Mutating a minibinder against a Hypericum PR-10 protein

The starting design is a 70-residue helical minibinder that lays its second and third helices against a pathogenesis-related class 10 protein from Hypericum. Everything said here about structure and binding comes from computed predictions, not measurements.

Target: MGVYTTAEEATYRVPAHRMFKALVTERQIVAPKVMPSFFNSMEIVHGDGGVGTVKKANFAQGSGLPFKCMSLRIDALDTEKYYVRSTLFEGEYIGDTLEKIVHEIKMEPLENGCKSTVRSNYHLKPGAVFNEAVAEATKMHSQVLNKAIEEYLLSHPDVCA

Starting binder: MLKEIEEAIERLKGIDDPEFKEPARRAKEFLNRIRRKLENGDTEGLDEEIAFAFSVLRMLLEYEKKAKKR

Predicted structure:
């Protein structure tokens, strides 16, 4: 049973508390506002935003993504240290080649913004072969969306304040 | 399909916003890998890679347009 691990770093010009809200705890509110052509909906379907919360994104047909939805559960959350661990249990090849995907996001305040580190573990089904290009494409998609969210926050100082 | 990929690469070359240059570079590199796979006949799983790449391109172009209007 194999695990494919990726890591990604990014820096943002927005303070950690604002970026963490926009990318994690309030992502279901922010992402559809920033990119309405890509999301039919993004919502909390179980829980209150803490550990055990389940969120579901339904992607718009105009997104062009090869899957229609994605569901995650929050496994750990520390809003003071800007840390979250989530498990994707539906979407992105889960059920075919993958058992699950576990993402860990940690943000570190910087003098003029923050640094984000994302570690992702793709848990393969027995005997499955994972297409690493899919993981790279997912990272590129996230990078673009997160930069667009950063731009939105810079131009709307009251959002995620 | 090769022509669509080459056109996408050309569109990405036109992105000059400093905040999106690195994502654009990364997307071009990804599309170049797809192009090489098509040229070599290595097409297994490639439809899904292409769909992802065009989704990234579409998102990137939409965000660059929005950023320039502010």
């Amino acid at each position: 049973m194999g695990v494919y691990t990726t890591a990604e770093e990014a820096t943002y010009r927005v303070p950690a508390h604002r970026m963490f809200k926009a990318l994690v705890t309030e992502r279901q509110i922010v992402a559809p506002k920033v990119m309405p052509s890509f999301f039919n909906s993004m919502e909390i379907v179980h829980g209150d935003g803490g550990v055990g919360t389940v969120k579901k994104a339904n992607f718009a047909q105009g997104s062009g993504l090869p899957f229609k939805c994605m569901s995650l559960r929050i496994d750990a959350l520390d809003t003071e240290k800007y840390y979250v661990r989530s498990t994707l249990f539906e979407g992105e090849y889960i059920g075919d080649t993958l058992e699950k995907i576990v993402h860990e996001i940690k943000m570190e305040p910087l003098e003029n913004g923050c640094k984000s580190t994302v570690r992702s573990n793709y848990h393969l089904k027995p005997g499955a072969v994972f297409n690493e290009a899919v993981a790279e494409a997912t990272k590129m998609h996230s990078q673009v969306l997160n930069k667009a969210i950063e731009e939105y926050l810079l131009s709307h100082p009251d959002v995620c304040a | 399909m090769l022509k669509e990929i080459e056109e996408a690469i050309e569109r990405l070359k036109g992105i000059d916003d400093p905040e999106f240059k690195e994502p654009a570079r990364r997307a071009k590199e990804f599309l170049n890998r797809i192009r090489r796979k098509l040229e070599n006949g290595d097409t297994e799983g490639l439809d899904e890679e292409i769909a992802f790449a065009f989704s990234v391109l579409r998102m990137l172009l939409e965000y660059e347009k929005k950023a320039k209007k502010r």

Binder helix 3 sets F52 against the target loop around P66, and M59 among target M35, F38, H141, V144 and L145. Binder helix 2 runs along the target helix bearing E136 and M140. Each step mutates the incumbent, meaning the best design so far, and is compared with it.

Step 1. If E62→T is made, the binder is predicted to bind much worse. On helix 3, E62 lies against target M35 and hydrogen-bonds to target S37. Threonine only grazes S37, probably because it is too short, and binder K66 also loses its hydrogen bond to the target's V34 backbone.

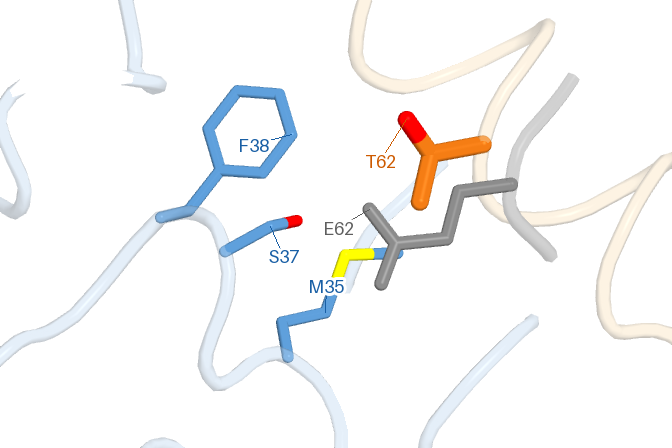
E62→T near target M35, S37 and F38, with the old side chain gray, the new one orange and target residues blue. The close-ups each come from a single predicted structure, whose polar contacts are dashed; only those that persist from model to model count as bonds in the text.

Step 2. Following R26→A/F52→I/M59→V/Y63→F, predicted affinity falls sharply, and no reliable binding pose emerges. The set removes R26's salt bridges to target E8 and E136, shrinks two hydrophobic side chains on helix 3, and takes the hydroxyl off Y63, beside target M35 and A148. No single mutation can be blamed.

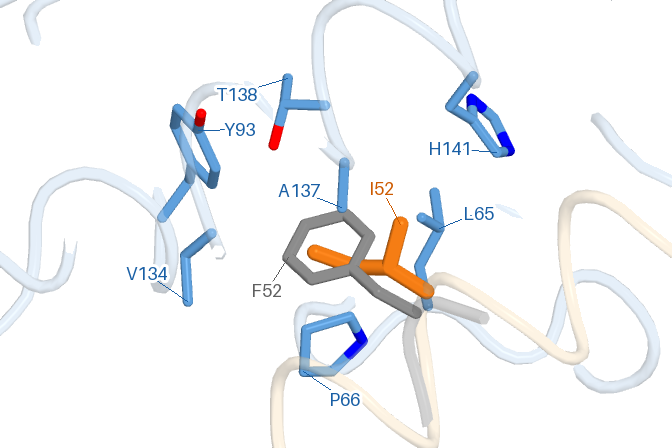
F52→I with target L65, P66, Y93 and A137.

Step 3. Owing to F30→L, the modelled complex weakens. The helix 2 phenylalanine covers target A133, E136, A137 and M140, while leucine reaches only A133 and M140. A broad ring seems to suit this stretch of helix, where small alanines leave room for it.

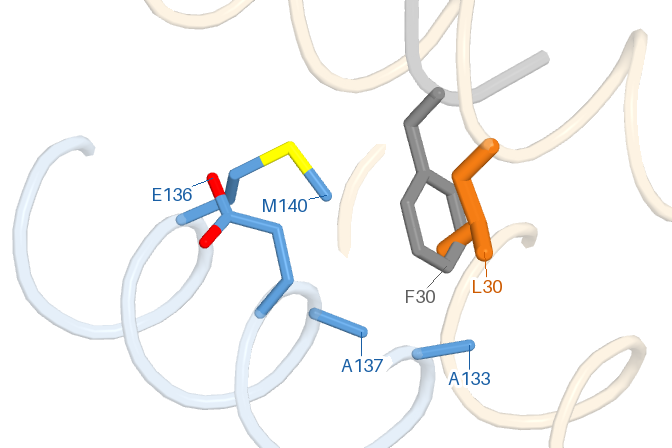
F30→L with target A133, E136, A137 and M140.

Step 4. If F20→L/R58→G/M59→I/E62→I is made, the binder is expected to bind far worse, and it cannot be placed with confidence. Loop residue F20 normally touches target K147, and R58 hydrogen-bonds to the target's G62 backbone. Glycine may loosen helix 3, and branched isoleucines may fit poorly near target M35, but these effects are not separated.

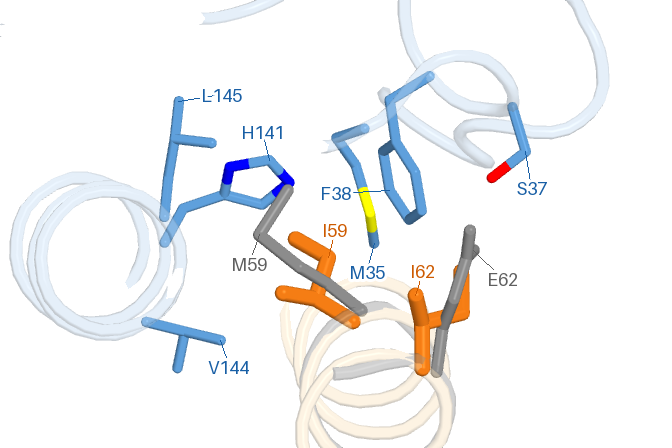
M59→I and E62→I, laid onto the earlier design's pose, with target M35, S37, F38 and H141.

Step 5. Computed affinity following R70→D is maintained relative to the incumbent. The binder's last residue gives up its salt bridge to target E151 and finds no lasting replacement. An exposed ion pair at a chain end is probably worth little.

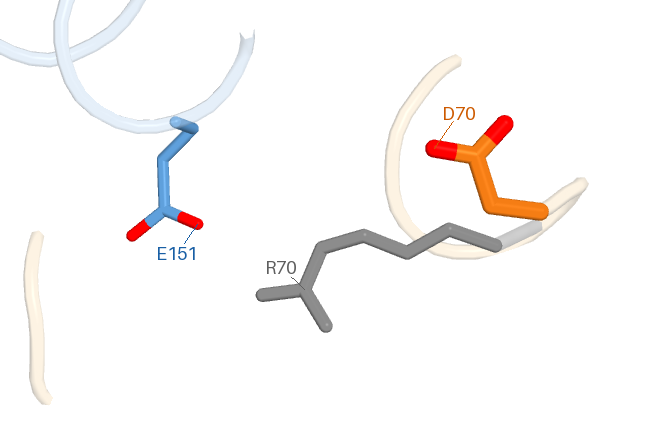
R70→D with target E151.

Step 6. Owing to R26→W/R33→M/E48→Q/L60→F, the complex is predicted to weaken greatly, with no dependable pose. Helix 2 loses positive charges near target E136. On helix 3, position 48 turns neutral beside target Y93, and position 60 grows against target V144. Lost charge and crowding are both plausible causes.

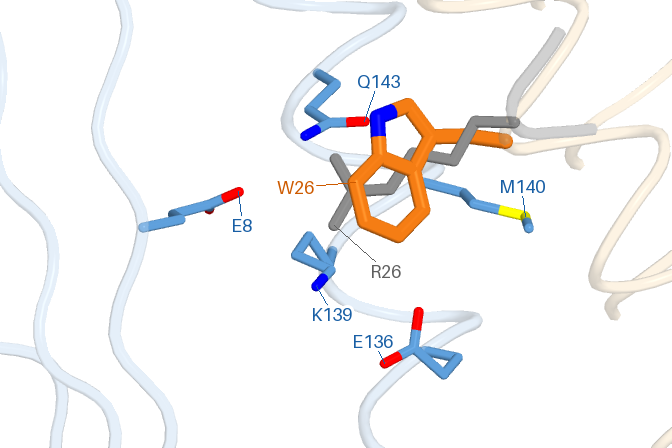
R26→W with target E8, E136, M140 and Q143.

Step 7. If M59→H is made, the model has the binder binding far worse and settling into no clear pose. Methionine's flexible, nonpolar chain fits among target M35, F38, H141, V144 and L145. A rigid, polar ring likely suits neither the shape nor the chemistry of that pocket.

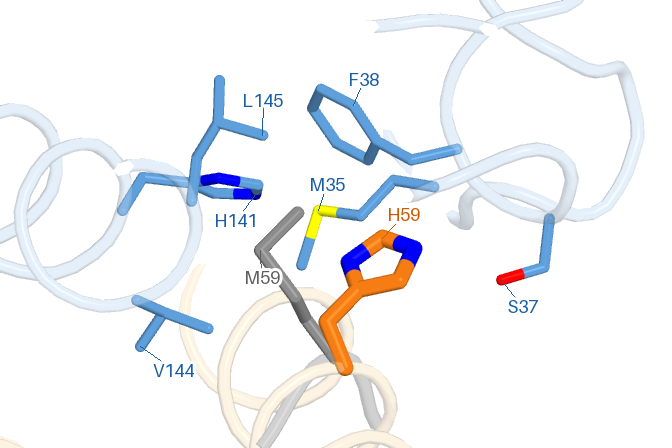
M59→H with target M35, F38, H141, V144 and L145.

Step 8. Affinity following R26→A is predicted to decrease. Alanine still touches target M140, but the salt bridges to target E8 and E136 and the hydrogen bond to target Q143 disappear. Binder R33 picks up E136, apparently without making up the loss.

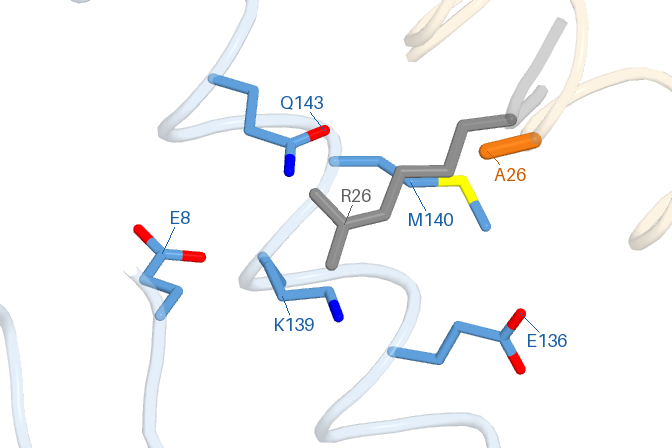
R26→A with target E8, E136, M140 and Q143.

Step 9. Owing to A27→W/R58→D/M59→V/E62→L, the computed complex weakens severely and has no trustworthy pose. A large ring arrives beside target M140, valine shortens the side chain in the pocket, and the groups that hydrogen-bond to target G62 and S37 are replaced. Any of these could contribute.

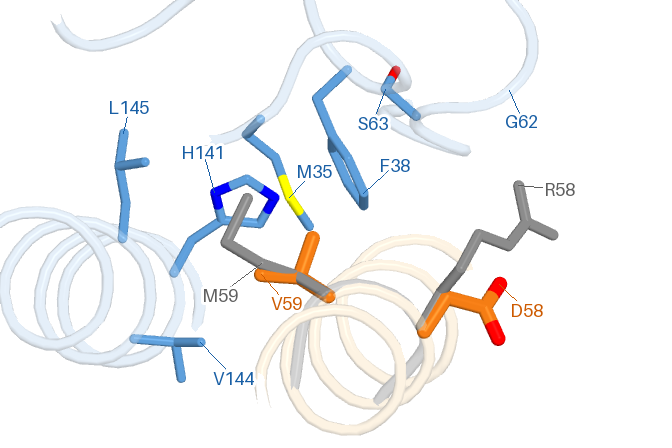
M59→V and R58→D, laid onto the earlier design's pose, with target M35, F38, G62 and H141.

Step 10. If E62→D is made, the binder is predicted to bind worse. Aspartate keeps the hydrogen bond to target S37 but leaves target M35, and binder M59 loses touch with target L145. Since threonine costs even more, both the carboxylate and glutamate's length appear to matter.

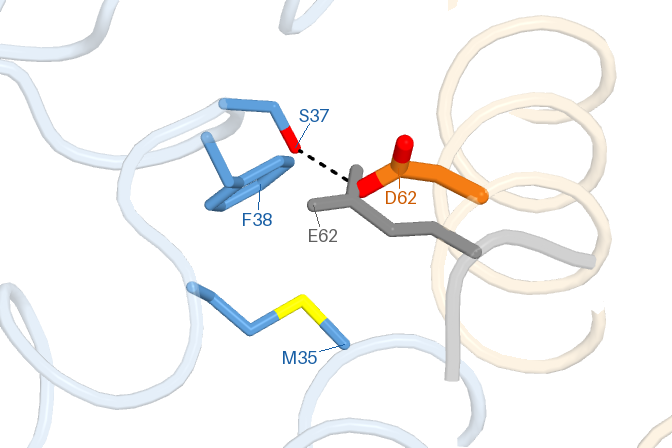
E62→D with target M35, S37 and F38.

Step 11. Predicted affinity following A27→L increases greatly. On helix 2, alanine hardly reaches target M140, whereas leucine rests against it, probably filling a gap with nonpolar surface. Binder Y63 also gains packing and a backbone hydrogen bond at target K147, which binder F20 leaves. This variant becomes the incumbent.

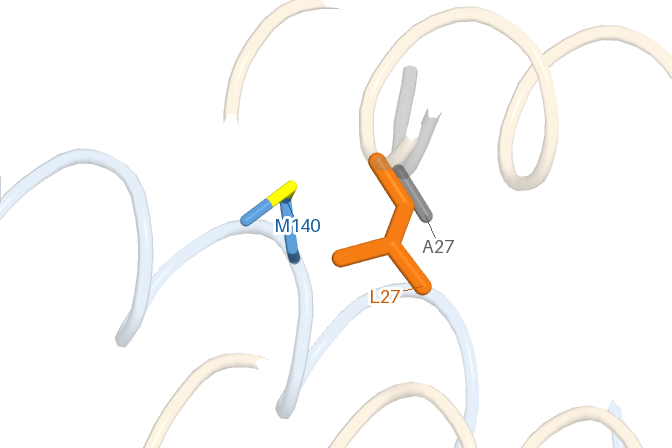
A27→L with target M140.

Step 12. With E19→A, the modelled complex stays about as strong as before. This loop glutamate forms salt bridges with target R13 and K147 but also sits near the negative target E150. Alanine simply touches target E151. The lost attraction and the relieved repulsion may roughly cancel, and E19 stays.

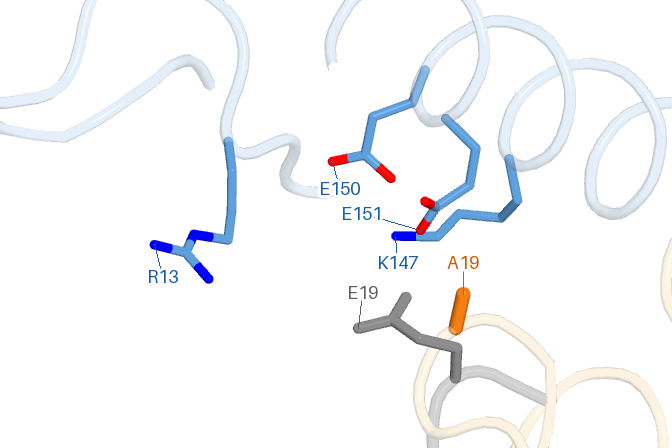
E19→A with target R13, K147, E150 and E151.

Step 13. If R26→Y is made, the binder is expected to bind much worse. Like alanine, tyrosine keeps only the contact with target M140, and binder R33 again takes over target E136. Bulk seems no substitute for arginine's charge and reach, though the contacts do not explain the larger drop.

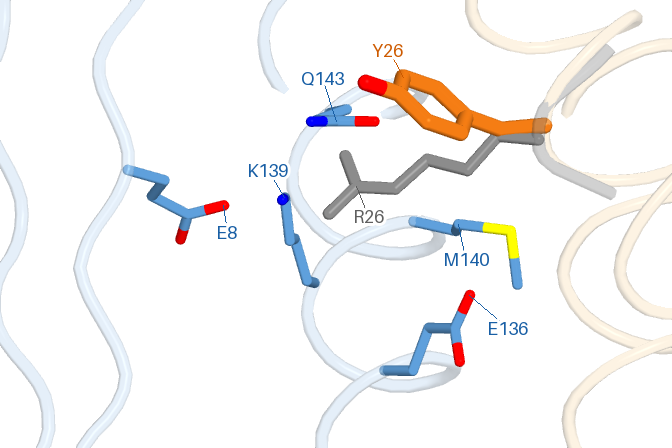
R26→Y with target E8, E136, M140 and Q143.

Step 14. Following K28→A/E48→Q/F52→I/Y63→E, computed affinity increases. Position 28 has no stable target contact either way, and Q48 keeps target Y93 but leaves P66. I52 touches target P66 and A137, a smaller patch than phenylalanine covered. E63 keeps target A148 and trades K147 and E151 for M35.

Meanwhile binder F20 gains target K147 and E151, and binder R26 lets go of target E136. The contacts give no clear reason for the gain, and no single mutation earns the credit. All four enter the incumbent, including two that were in the poorly scoring sets of steps 2 and 6.

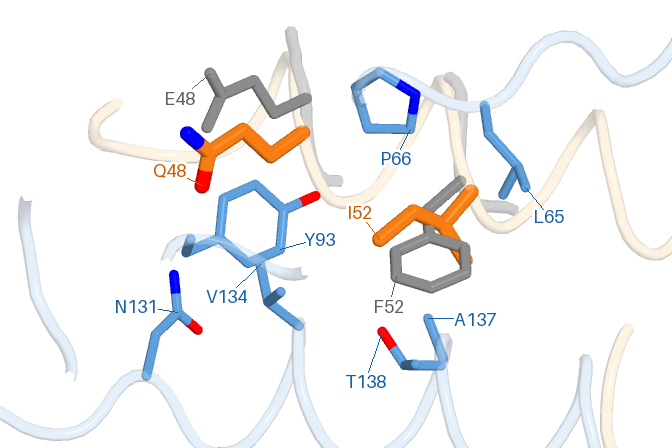
F52→I and E48→Q with target L65, P66, Y93 and A137.

Step 15. After E44→K, the complex is predicted to hold about as well as before. Neither side chain makes a lasting target contact from this binder loop, which is presumably why reversing the charge matters so little. E44 stays.

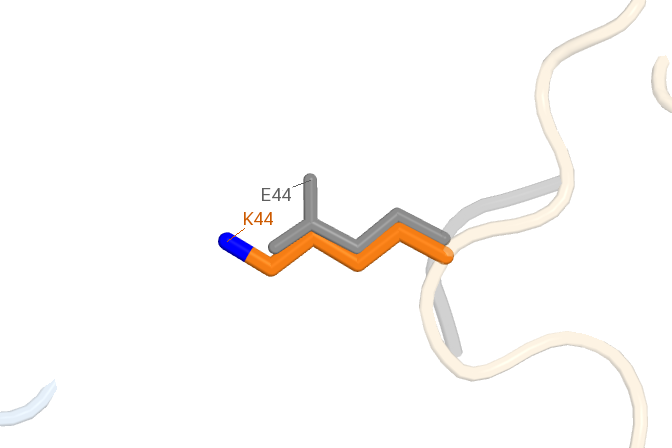
E44→K, with no target residue close enough to be drawn.

Step 16. If E49→A is made, the binder is predicted to bind better. Both residues touch target A133 and V134, but alanine does so without holding a charge against nonpolar groups, and it favors a helix. Either property could help. The binder's G45 backbone gains a hydrogen bond to target N131 and binder I52 reaches target F67, although binder R26 loses its bond to target Q143. A49 joins the incumbent.

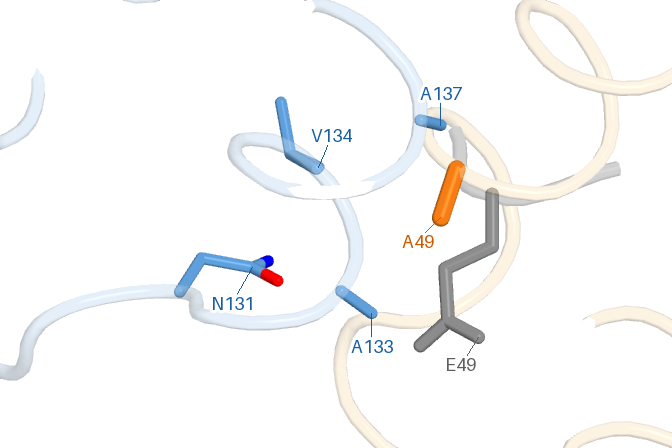
E49→A with target N131, A133, V134 and A137.

Step 17. Affinity following R33→K is predicted to be maintained. On helix 2, arginine forms a salt bridge with target E136, while lysine holds no persistent contact. That pair seems dispensable, but with no gain R33 stays.

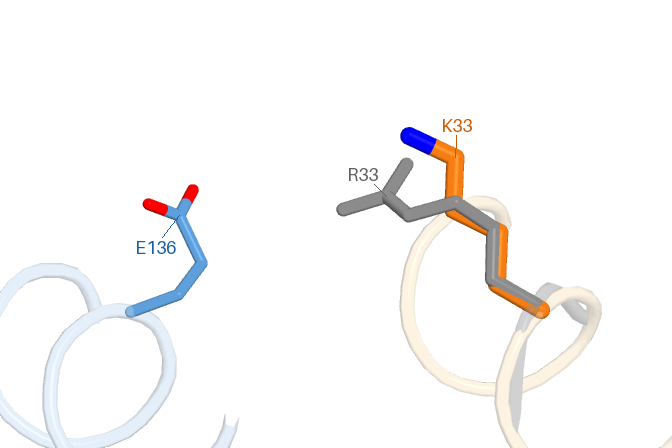
R33→K with target E136.

Step 18. With R70→Q, the computed complex is about as stable as the incumbent's. The salt bridge to target E151 goes, as it did with aspartate, again suggesting that the binder's tail contributes little. R70 stays.

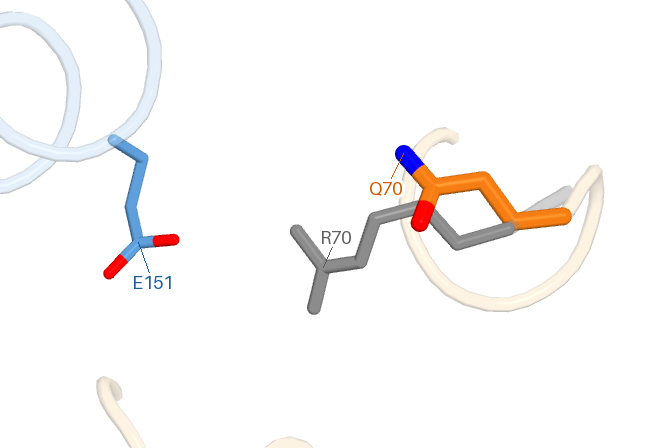
R70→Q with target E151.

The best design overall comes from step 16 and carries A27→L/K28→A/E48→Q/E49→A/F52→I/Y63→E. It is predicted to bind far better than the start, with a confidently modelled interface.

Final binder: MLKEIEEAIERLKGIDDPEFKEPARRLAEFLNRIRRKLENGDTEGLDQAIAIAFSVLRMLLEEEKKAKKR

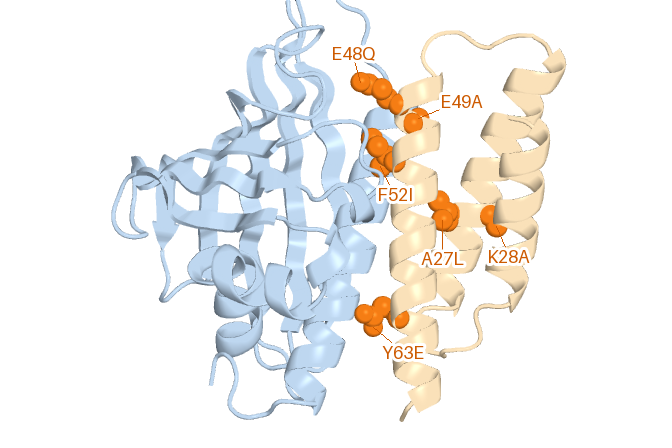
The whole final complex, with the target pale blue, the binder pale orange and side chains that differ from the start as orange spheres.

The predictions favor a hydrophobic center edged with polar contacts. Binder position 59 suits methionine in the pocket around target F38 and V144. Every variant replacing it fares far worse, though only histidine is tested alone. Position 62 prefers glutamate, long enough to touch target M35 while bonding to S37. Along the target's M140 helix, the models favor an aromatic ring at binder 30, leucine over alanine at 27, and a small, uncharged residue at 49. Position 52 accepts phenylalanine or, alongside the other step 14 mutations, isoleucine.

Arginine at binder 26 beats alanine and tyrosine, although its polar contacts fade in later models, as does the packing of binder L27. Charges at binder 19, 33, 44 and 70 appear negotiable. The predictions argue against a polar ring at 59, a shorter side chain at 62 or 30, and an acid at 49.